The target is the C-terminal domain-containing protein of the Pseudomonas type II secretion system GspG family: MVKGLAACLGALRNALLALPRFFIATIPPRDLTVTRLGVTRSRIRAYWQAHGRLPPSLSDLPPTPGRDNATVDGWGRRILYRVTGDSIVTLSSLGADGAVGGTGQDEDISVHFDARD

The starting binder is an 85-residue minibinder: DELIGESFPIIFGGRPFRMTVLEVSDDGNTVKVRLVNEDEDGDELSEDNISTVTVDANGNLSVEAKSDEAKDVLYTFFSRILAAQ

The site is largely hydrophobic. A target helix presents Leu12, Ala15, Leu16 and Leu17, with Arg13 among them and Leu19 just beyond. An exposed target strand, Ala25 to Ile27, leads to a second helix bearing Leu32 and Arg36, near a loop with Arg67 and Asp68. The binder pairs its first strand with the target's strand, lays its helix across the hydrophobic side chains, and gathers its N-terminus and a loop around Arg13. All structures and binding effects here are computed, not measured. Each variant is compared with its parent, the best design up to that point.

Grafting Q85A onto the starting design loosens its predicted grip. Gln85, the binder's last residue, rests against target Ala15, and alanine would have much less reach. The variant cannot be placed on the target with confidence, so the loss of that packing is only an inference.

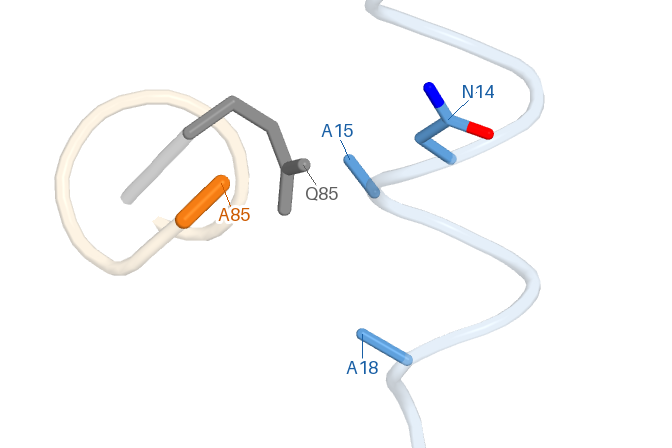
Q85A beside target Asn14, Ala15 and Ala18, with the old side chain gray, the new one orange and target residues blue. These views use one predicted model apiece and draw its polar contacts as dashes; some don't hold up in repeat predictions, and the text doesn't count them.

What F77L and F78I together produce is weaker predicted binding. Both phenylalanines project from the binder's helix, Phe77 onto target Leu16 and Ala25, and Phe78 onto Leu12 and Leu16. The smaller aliphatic side chains may underfill this surface, but the pose is uncertain and neither substitution can be singled out.

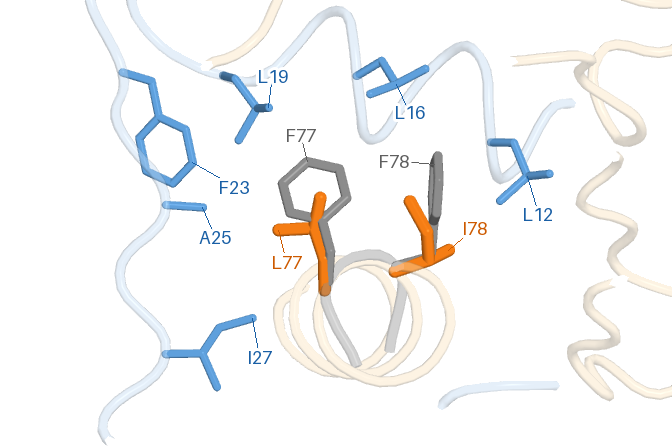
F77L and F78I laid onto the parent's pose, with target Leu12, Leu16, Leu19, Phe23, Ala25 and Ile27.

Pairing F77L with S79R is expected to lower affinity. Binder Ser79 has no steady contact to lose, and no reliable pose shows where an arginine would go. Both variants carrying Leu77 fall behind, which suggests that the ring between target Leu16 and Ala25 matters, though F77L is never tested alone.

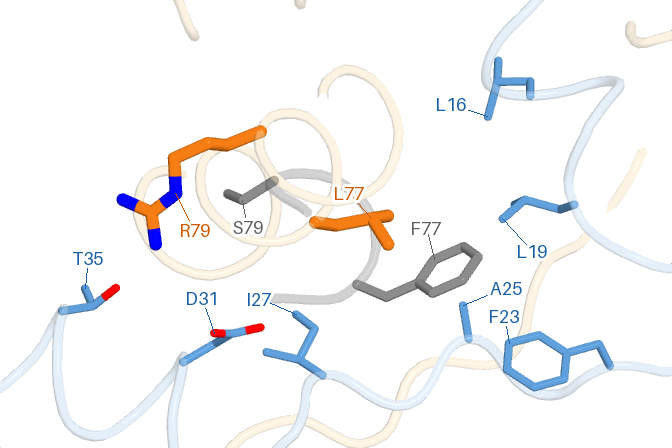
F77L and S79R with target Leu16, Leu19, Phe23, Ala25, Ile27, Asp31 and Thr35.

Owing to F12L, the modelled complex weakens. Phe12, on the binder's first strand, lies against target Ile27 and Leu32. Leucine is hydrophobic too, but may lack the breadth to cover both; the variant's placement is too doubtful to confirm this.

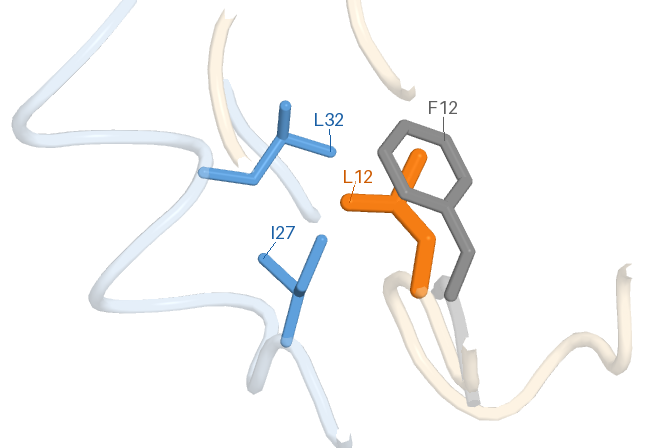
F12L with target Ile27 and Leu32.

The interaction made by the I10F variant loses predicted strength against the parent. Binder Ile10 sits against target Ala25, within the paired strands. Its β-branched side chain suits a strand, and a phenyl ring may be too bulky here, although no dependable pose shows a clash.

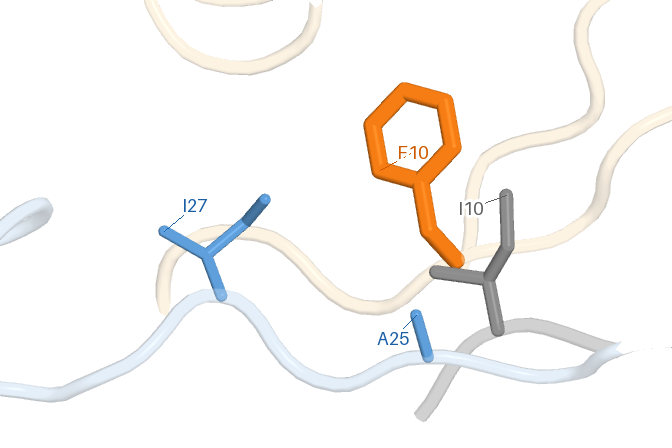
I10F with target Ala25 and Ile27.

Introducing D1N loosens the binder's computed hold. Asp1 forms a salt bridge with target Arg13, and asparagine keeps its shape while giving up its charge. The new geometry is unresolved, but the lost charge pairing is the simplest explanation.

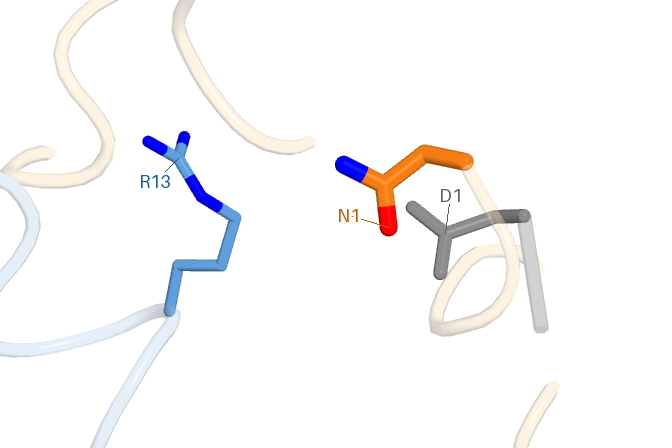
D1N with target Arg13.

M19I with R80H gives weaker predicted binding. Met19, on the binder's second strand, only grazes target Leu16, while Arg80 on its helix leans against Ile27. Histidine is shorter and mostly uncharged, and isoleucine is less flexible than methionine. Without a trustworthy pose, either could be responsible.

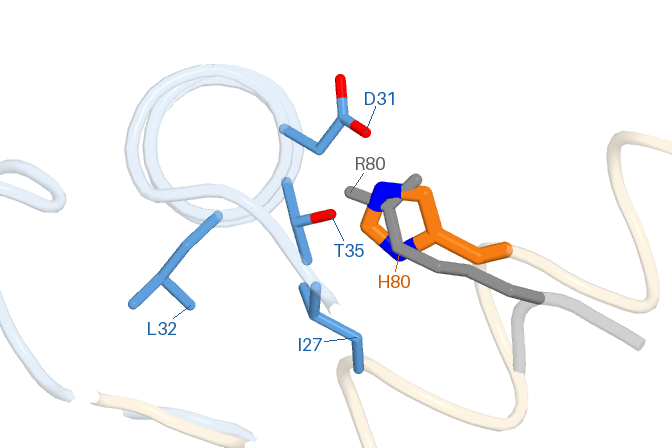
R80H with target Ile27, Asp31, Leu32 and Thr35.

G13L in the binder is expected to raise affinity. Gly13, in the loop after the first strand, merely brushes target Ile27, Pro29 and Gly74. Leu13 packs against Pro28, Pro29 and Leu32, and its backbone hydrogen-bonds to that of Ile27. Elsewhere, binder Ile11 reaches target Ile24, and binder Val63 and Lys71 engage Gly66, while Arg80 leaves Ile27. The likely benefit is that leucine covers vacant hydrophobic surface and extends the strand pairing. This variant becomes the parent.

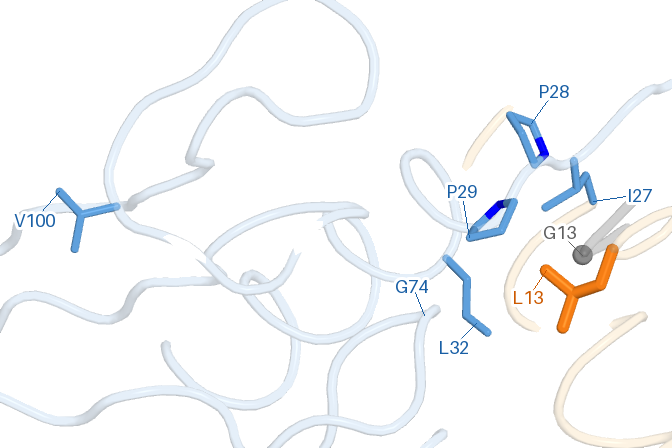
G13L with target Ile27, Pro28, Pro29, Leu32, Gly74 and Val100.

With F8Y and L13Y together, the modelled complex weakens sharply. Binder Phe8 lies on target Leu16 and Leu19, and tyrosine adds a hydroxyl to that ring. At binder position 13, it replaces a compact leucine with a longer, partly polar group that may fit poorly by the target's prolines. No confident pose emerges to separate the two effects.

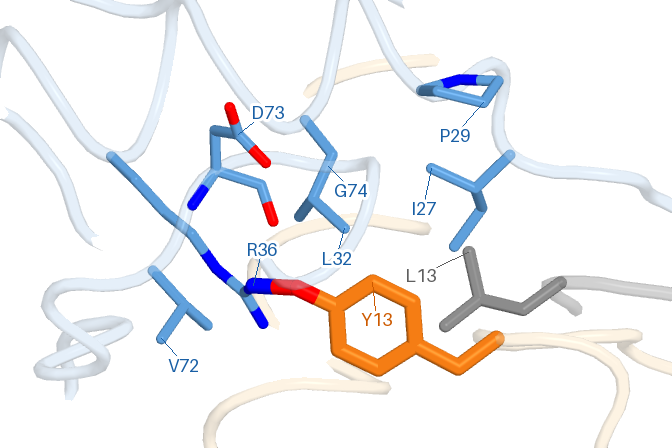
L13Y with target Ile27, Pro29, Leu32, Arg36, Val72, Asp73 and Gly74.

The I10F variant, made this time on the Leu13 parent, loses a great deal of predicted strength. Its placement is again uncertain. The same direction in two backgrounds supports the idea that the space between the binder's strand and target Ala25 suits isoleucine better than a ring.

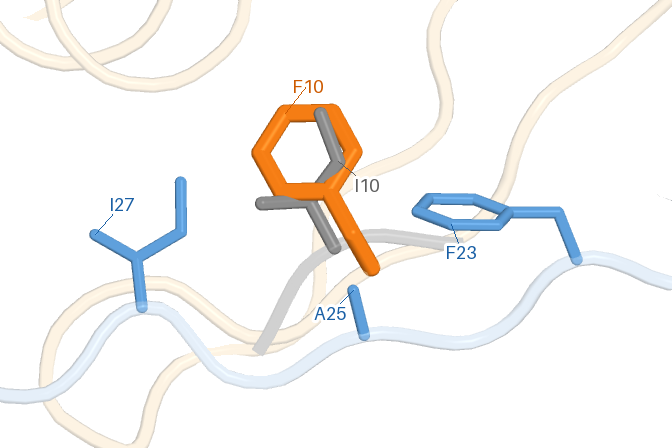
I10F with target Phe23, Ala25 and Ile27.

Grafting S62A and V73L onto the parent improves its predicted grip. Ser62, on the binder's fifth strand, hardly reaches target Pro65 and Gly66, whereas Ala62 settles against Gly66. Binder residue 73 only skims target Ile27 as either valine or leucine. Binder Asp72 gains packing with target Asp68, while Tyr75 loses it and Lys71 stops packing on Gly66. Alanine may sit more easily against that loop, and leucine generally favors a helix, but these small shifts do not clearly explain the gain. Both substitutions pass into the new parent.

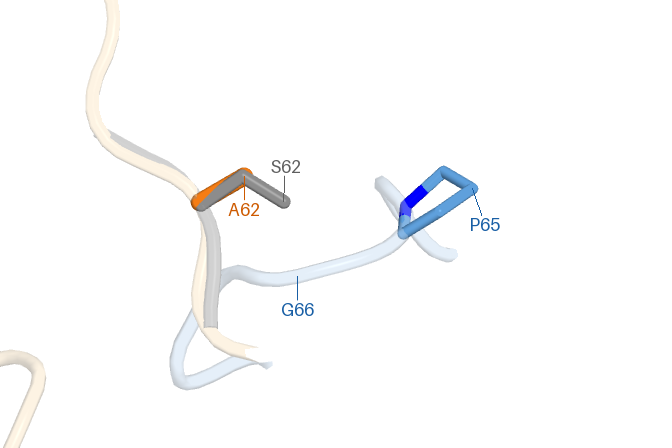
S62A with target Pro65 and Gly66.

F8Y alone leaves predicted binding essentially unaltered, and the parent is retained. Tyr8 covers target Leu16 and Leu19 as phenylalanine does. Binder Ile10 picks up target Ile27, while Asp26 loses its backbone hydrogen bond to Arg13 and Phe77 slips off Leu16. The hydroxyl seems tolerated, which points to L13Y as the likelier problem in the earlier pair, although that parent differed slightly.

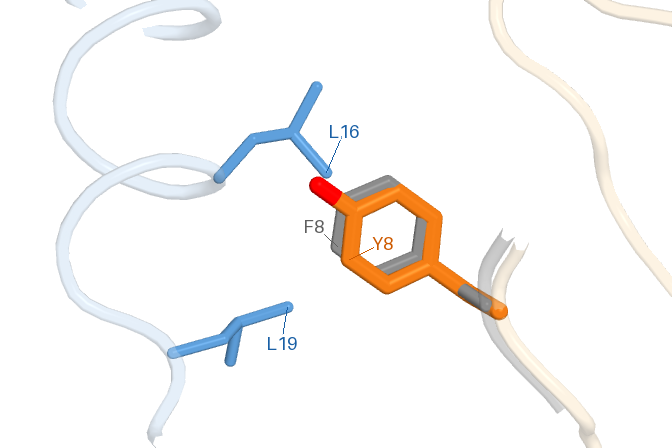
F8Y with target Leu16 and Leu19.

The combination of F8Y, K71F and L73V is expected to raise affinity. On the binder's helix, Lys71 donates a hydrogen bond to the backbone of target Arg67; Phe71 instead packs against Val39, Arg67 and Asp68. Tyr8 keeps the same partners, and the restored Val73 stays marginal. Binder Ile10 gains target Ile27, and binder Asp68 comes up against the like-charged target Asp68. Meanwhile binder Leu13 loses Leu32, Ala62 loses Gly66, and Asn60 loses a hydrogen bond to Arg67.

Since F8Y alone is neutral, the likeliest source of the gain is the new ring, which can cover valine and the aliphatic part of arginine, but no variant isolates it. All three substitutions are carried forward.

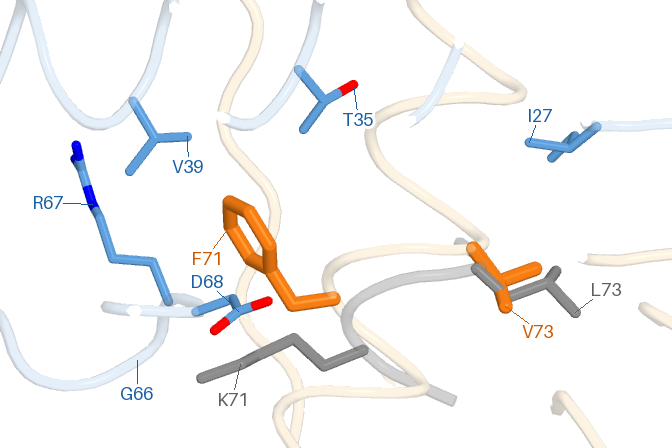
K71F and L73V with target Ile27, Thr35, Val39, Gly66, Arg67 and Asp68.

Owing to D1S, L3D and V55M, the modelled complex weakens greatly. Binder Ser1 makes no steady contact, so the salt bridge to target Arg13 is gone. Asp3 still touches Leu16 and Leu17, but loses leucine's packing on Arg13 and puts a charge against hydrophobic side chains. Met55 keeps valine's contacts with target Ala11 and Leu12. The binder's helix also shifts: Phe77 and Ile81 leave Leu16 and Phe78 leaves Leu12, though Leu82 gains Ala15. The N-terminal changes are plausible causes, in line with D1N, but their shares are unknown.

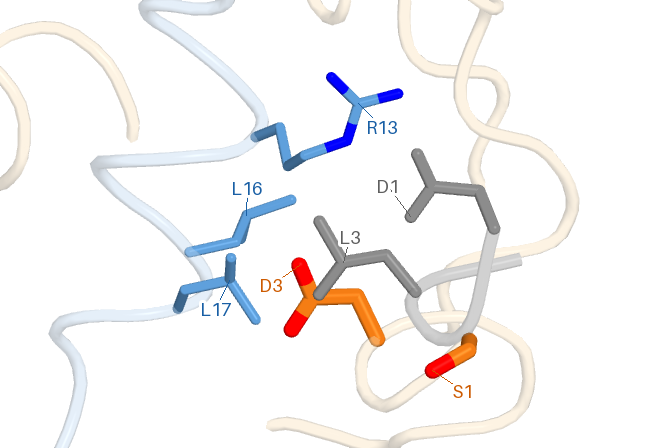
L3D and D1S with target Arg13, Leu16 and Leu17.

The interaction made by the L3I, D68N and D72E variant loses predicted strength against the parent. Binder Ile3 keeps leucine's partners, target Arg13, Leu16 and Leu17. Asn68 stays against target Asp68 without the like charge, and Glu72 preserves aspartate's contacts, including the salt bridge to Arg36. Binder Leu13 regains target Leu32, while Phe71 loses Asp68. These contacts do not explain the decline, particularly as relieving a repulsion would be expected to help.

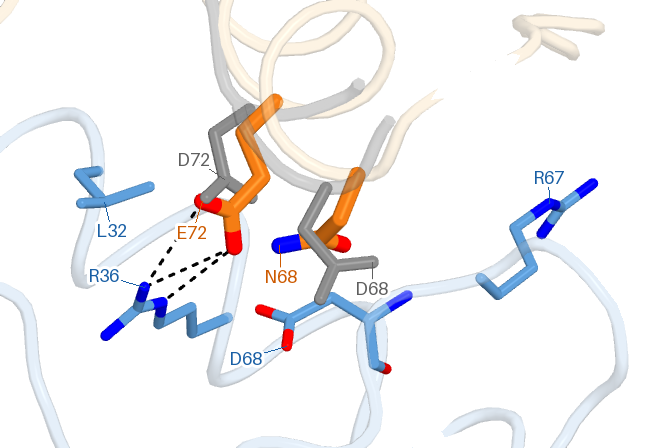
D72E and D68N with target Leu32, Arg36, Arg67 and Asp68.

Applying Y8F, I11R and F71A greatly loosens the predicted grip and leaves no reliable pose. Phenylalanine at binder position 8 has already proved about equivalent to tyrosine, so suspicion falls on the other two. Binder Ile11 packs on target Thr26 and hydrogen-bonds through its backbone to Ala25 and Ile27; a long, charged arginine might unsettle that pairing. Ala71 would give up the ring that covers target Val39 and Arg67.

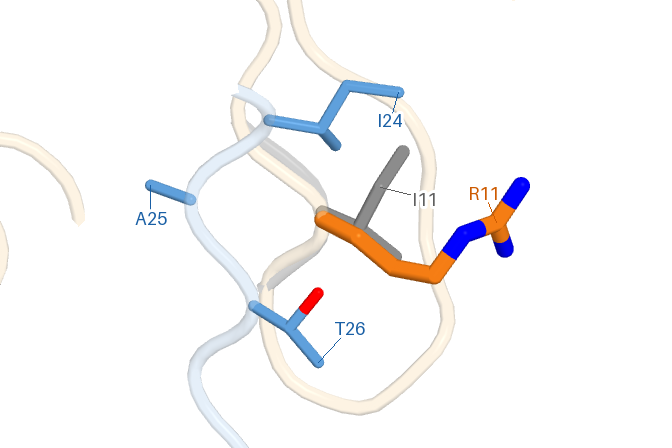
I11R with target Ile24, Ala25 and Thr26.

What L3M and N29M produce is much weaker predicted binding. Asn29, in a binder loop, hydrogen-bonds to the backbone of target Ala11, which a methionine side chain cannot do in the same way. Met3 stays hydrophobic but is more flexible than the leucine against target Arg13, Leu16 and Leu17. The lost hydrogen bond is a reasonable suspect, though the pose is uncertain and the substitutions are not separated.

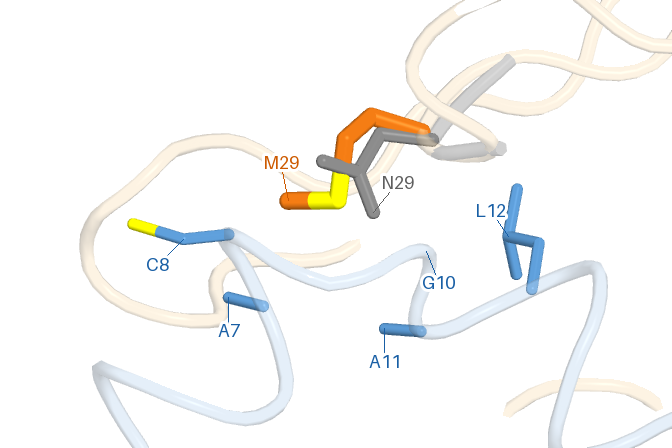
N29M laid onto the parent's pose, with target Ala7, Cys8, Gly10, Ala11 and Leu12.

The best design overall is therefore the parent made with F8Y, K71F and L73V. It differs from the start by F8Y, G13L, S62A and K71F, has a confidently modelled interface, and is predicted to bind far better.

Its sequence is: DELIGESYPIIFLGRPFRMTVLEVSDDGNTVKVRLVNEDEDGDELSEDNISTVTVDANGNLAVEAKSDEAFDVLYTFFSRILAAQ

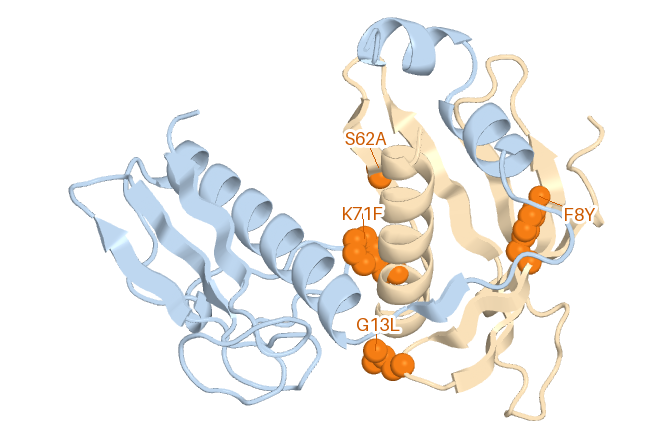
The final complex, with the target pale blue, the binder pale orange and side chains that differ from the start as orange spheres.

The predictions favor a binder that pairs with the target's Ala25 to Ile27 strand and covers the hydrophobic surface on both sides. Along that edge, the binder does best with isoleucine at 10 and 11, phenylalanine at 12, and leucine at 13 against the target's prolines. Either phenylalanine or tyrosine serves at position 8, over target Leu16 and Leu19. On the binder's helix, the favored design keeps Phe77 and Phe78 over the Leu12 and Leu16 patch and adds Phe71 by Val39 and Arg67, although these rings are only ever changed alongside other residues.

Around this core, the models favor keeping binder Asp1 paired with target Arg13, Leu3 against Leu16 and Leu17, Asn29 bonded to the Ala11 backbone, and Gln85 against Ala15. Binder Asp72 and Arg80 also form salt bridges in the final model, with target Arg36 and Asp31. The clearest things to avoid are a ring at binder position 10, a smaller side chain at 12 or 85, and loss of the charge at 1. On the less direct evidence of combined substitutions, the predictions also disfavor tyrosine at 13, charges at 3 or 11, and shrinking the phenylalanines on the helix.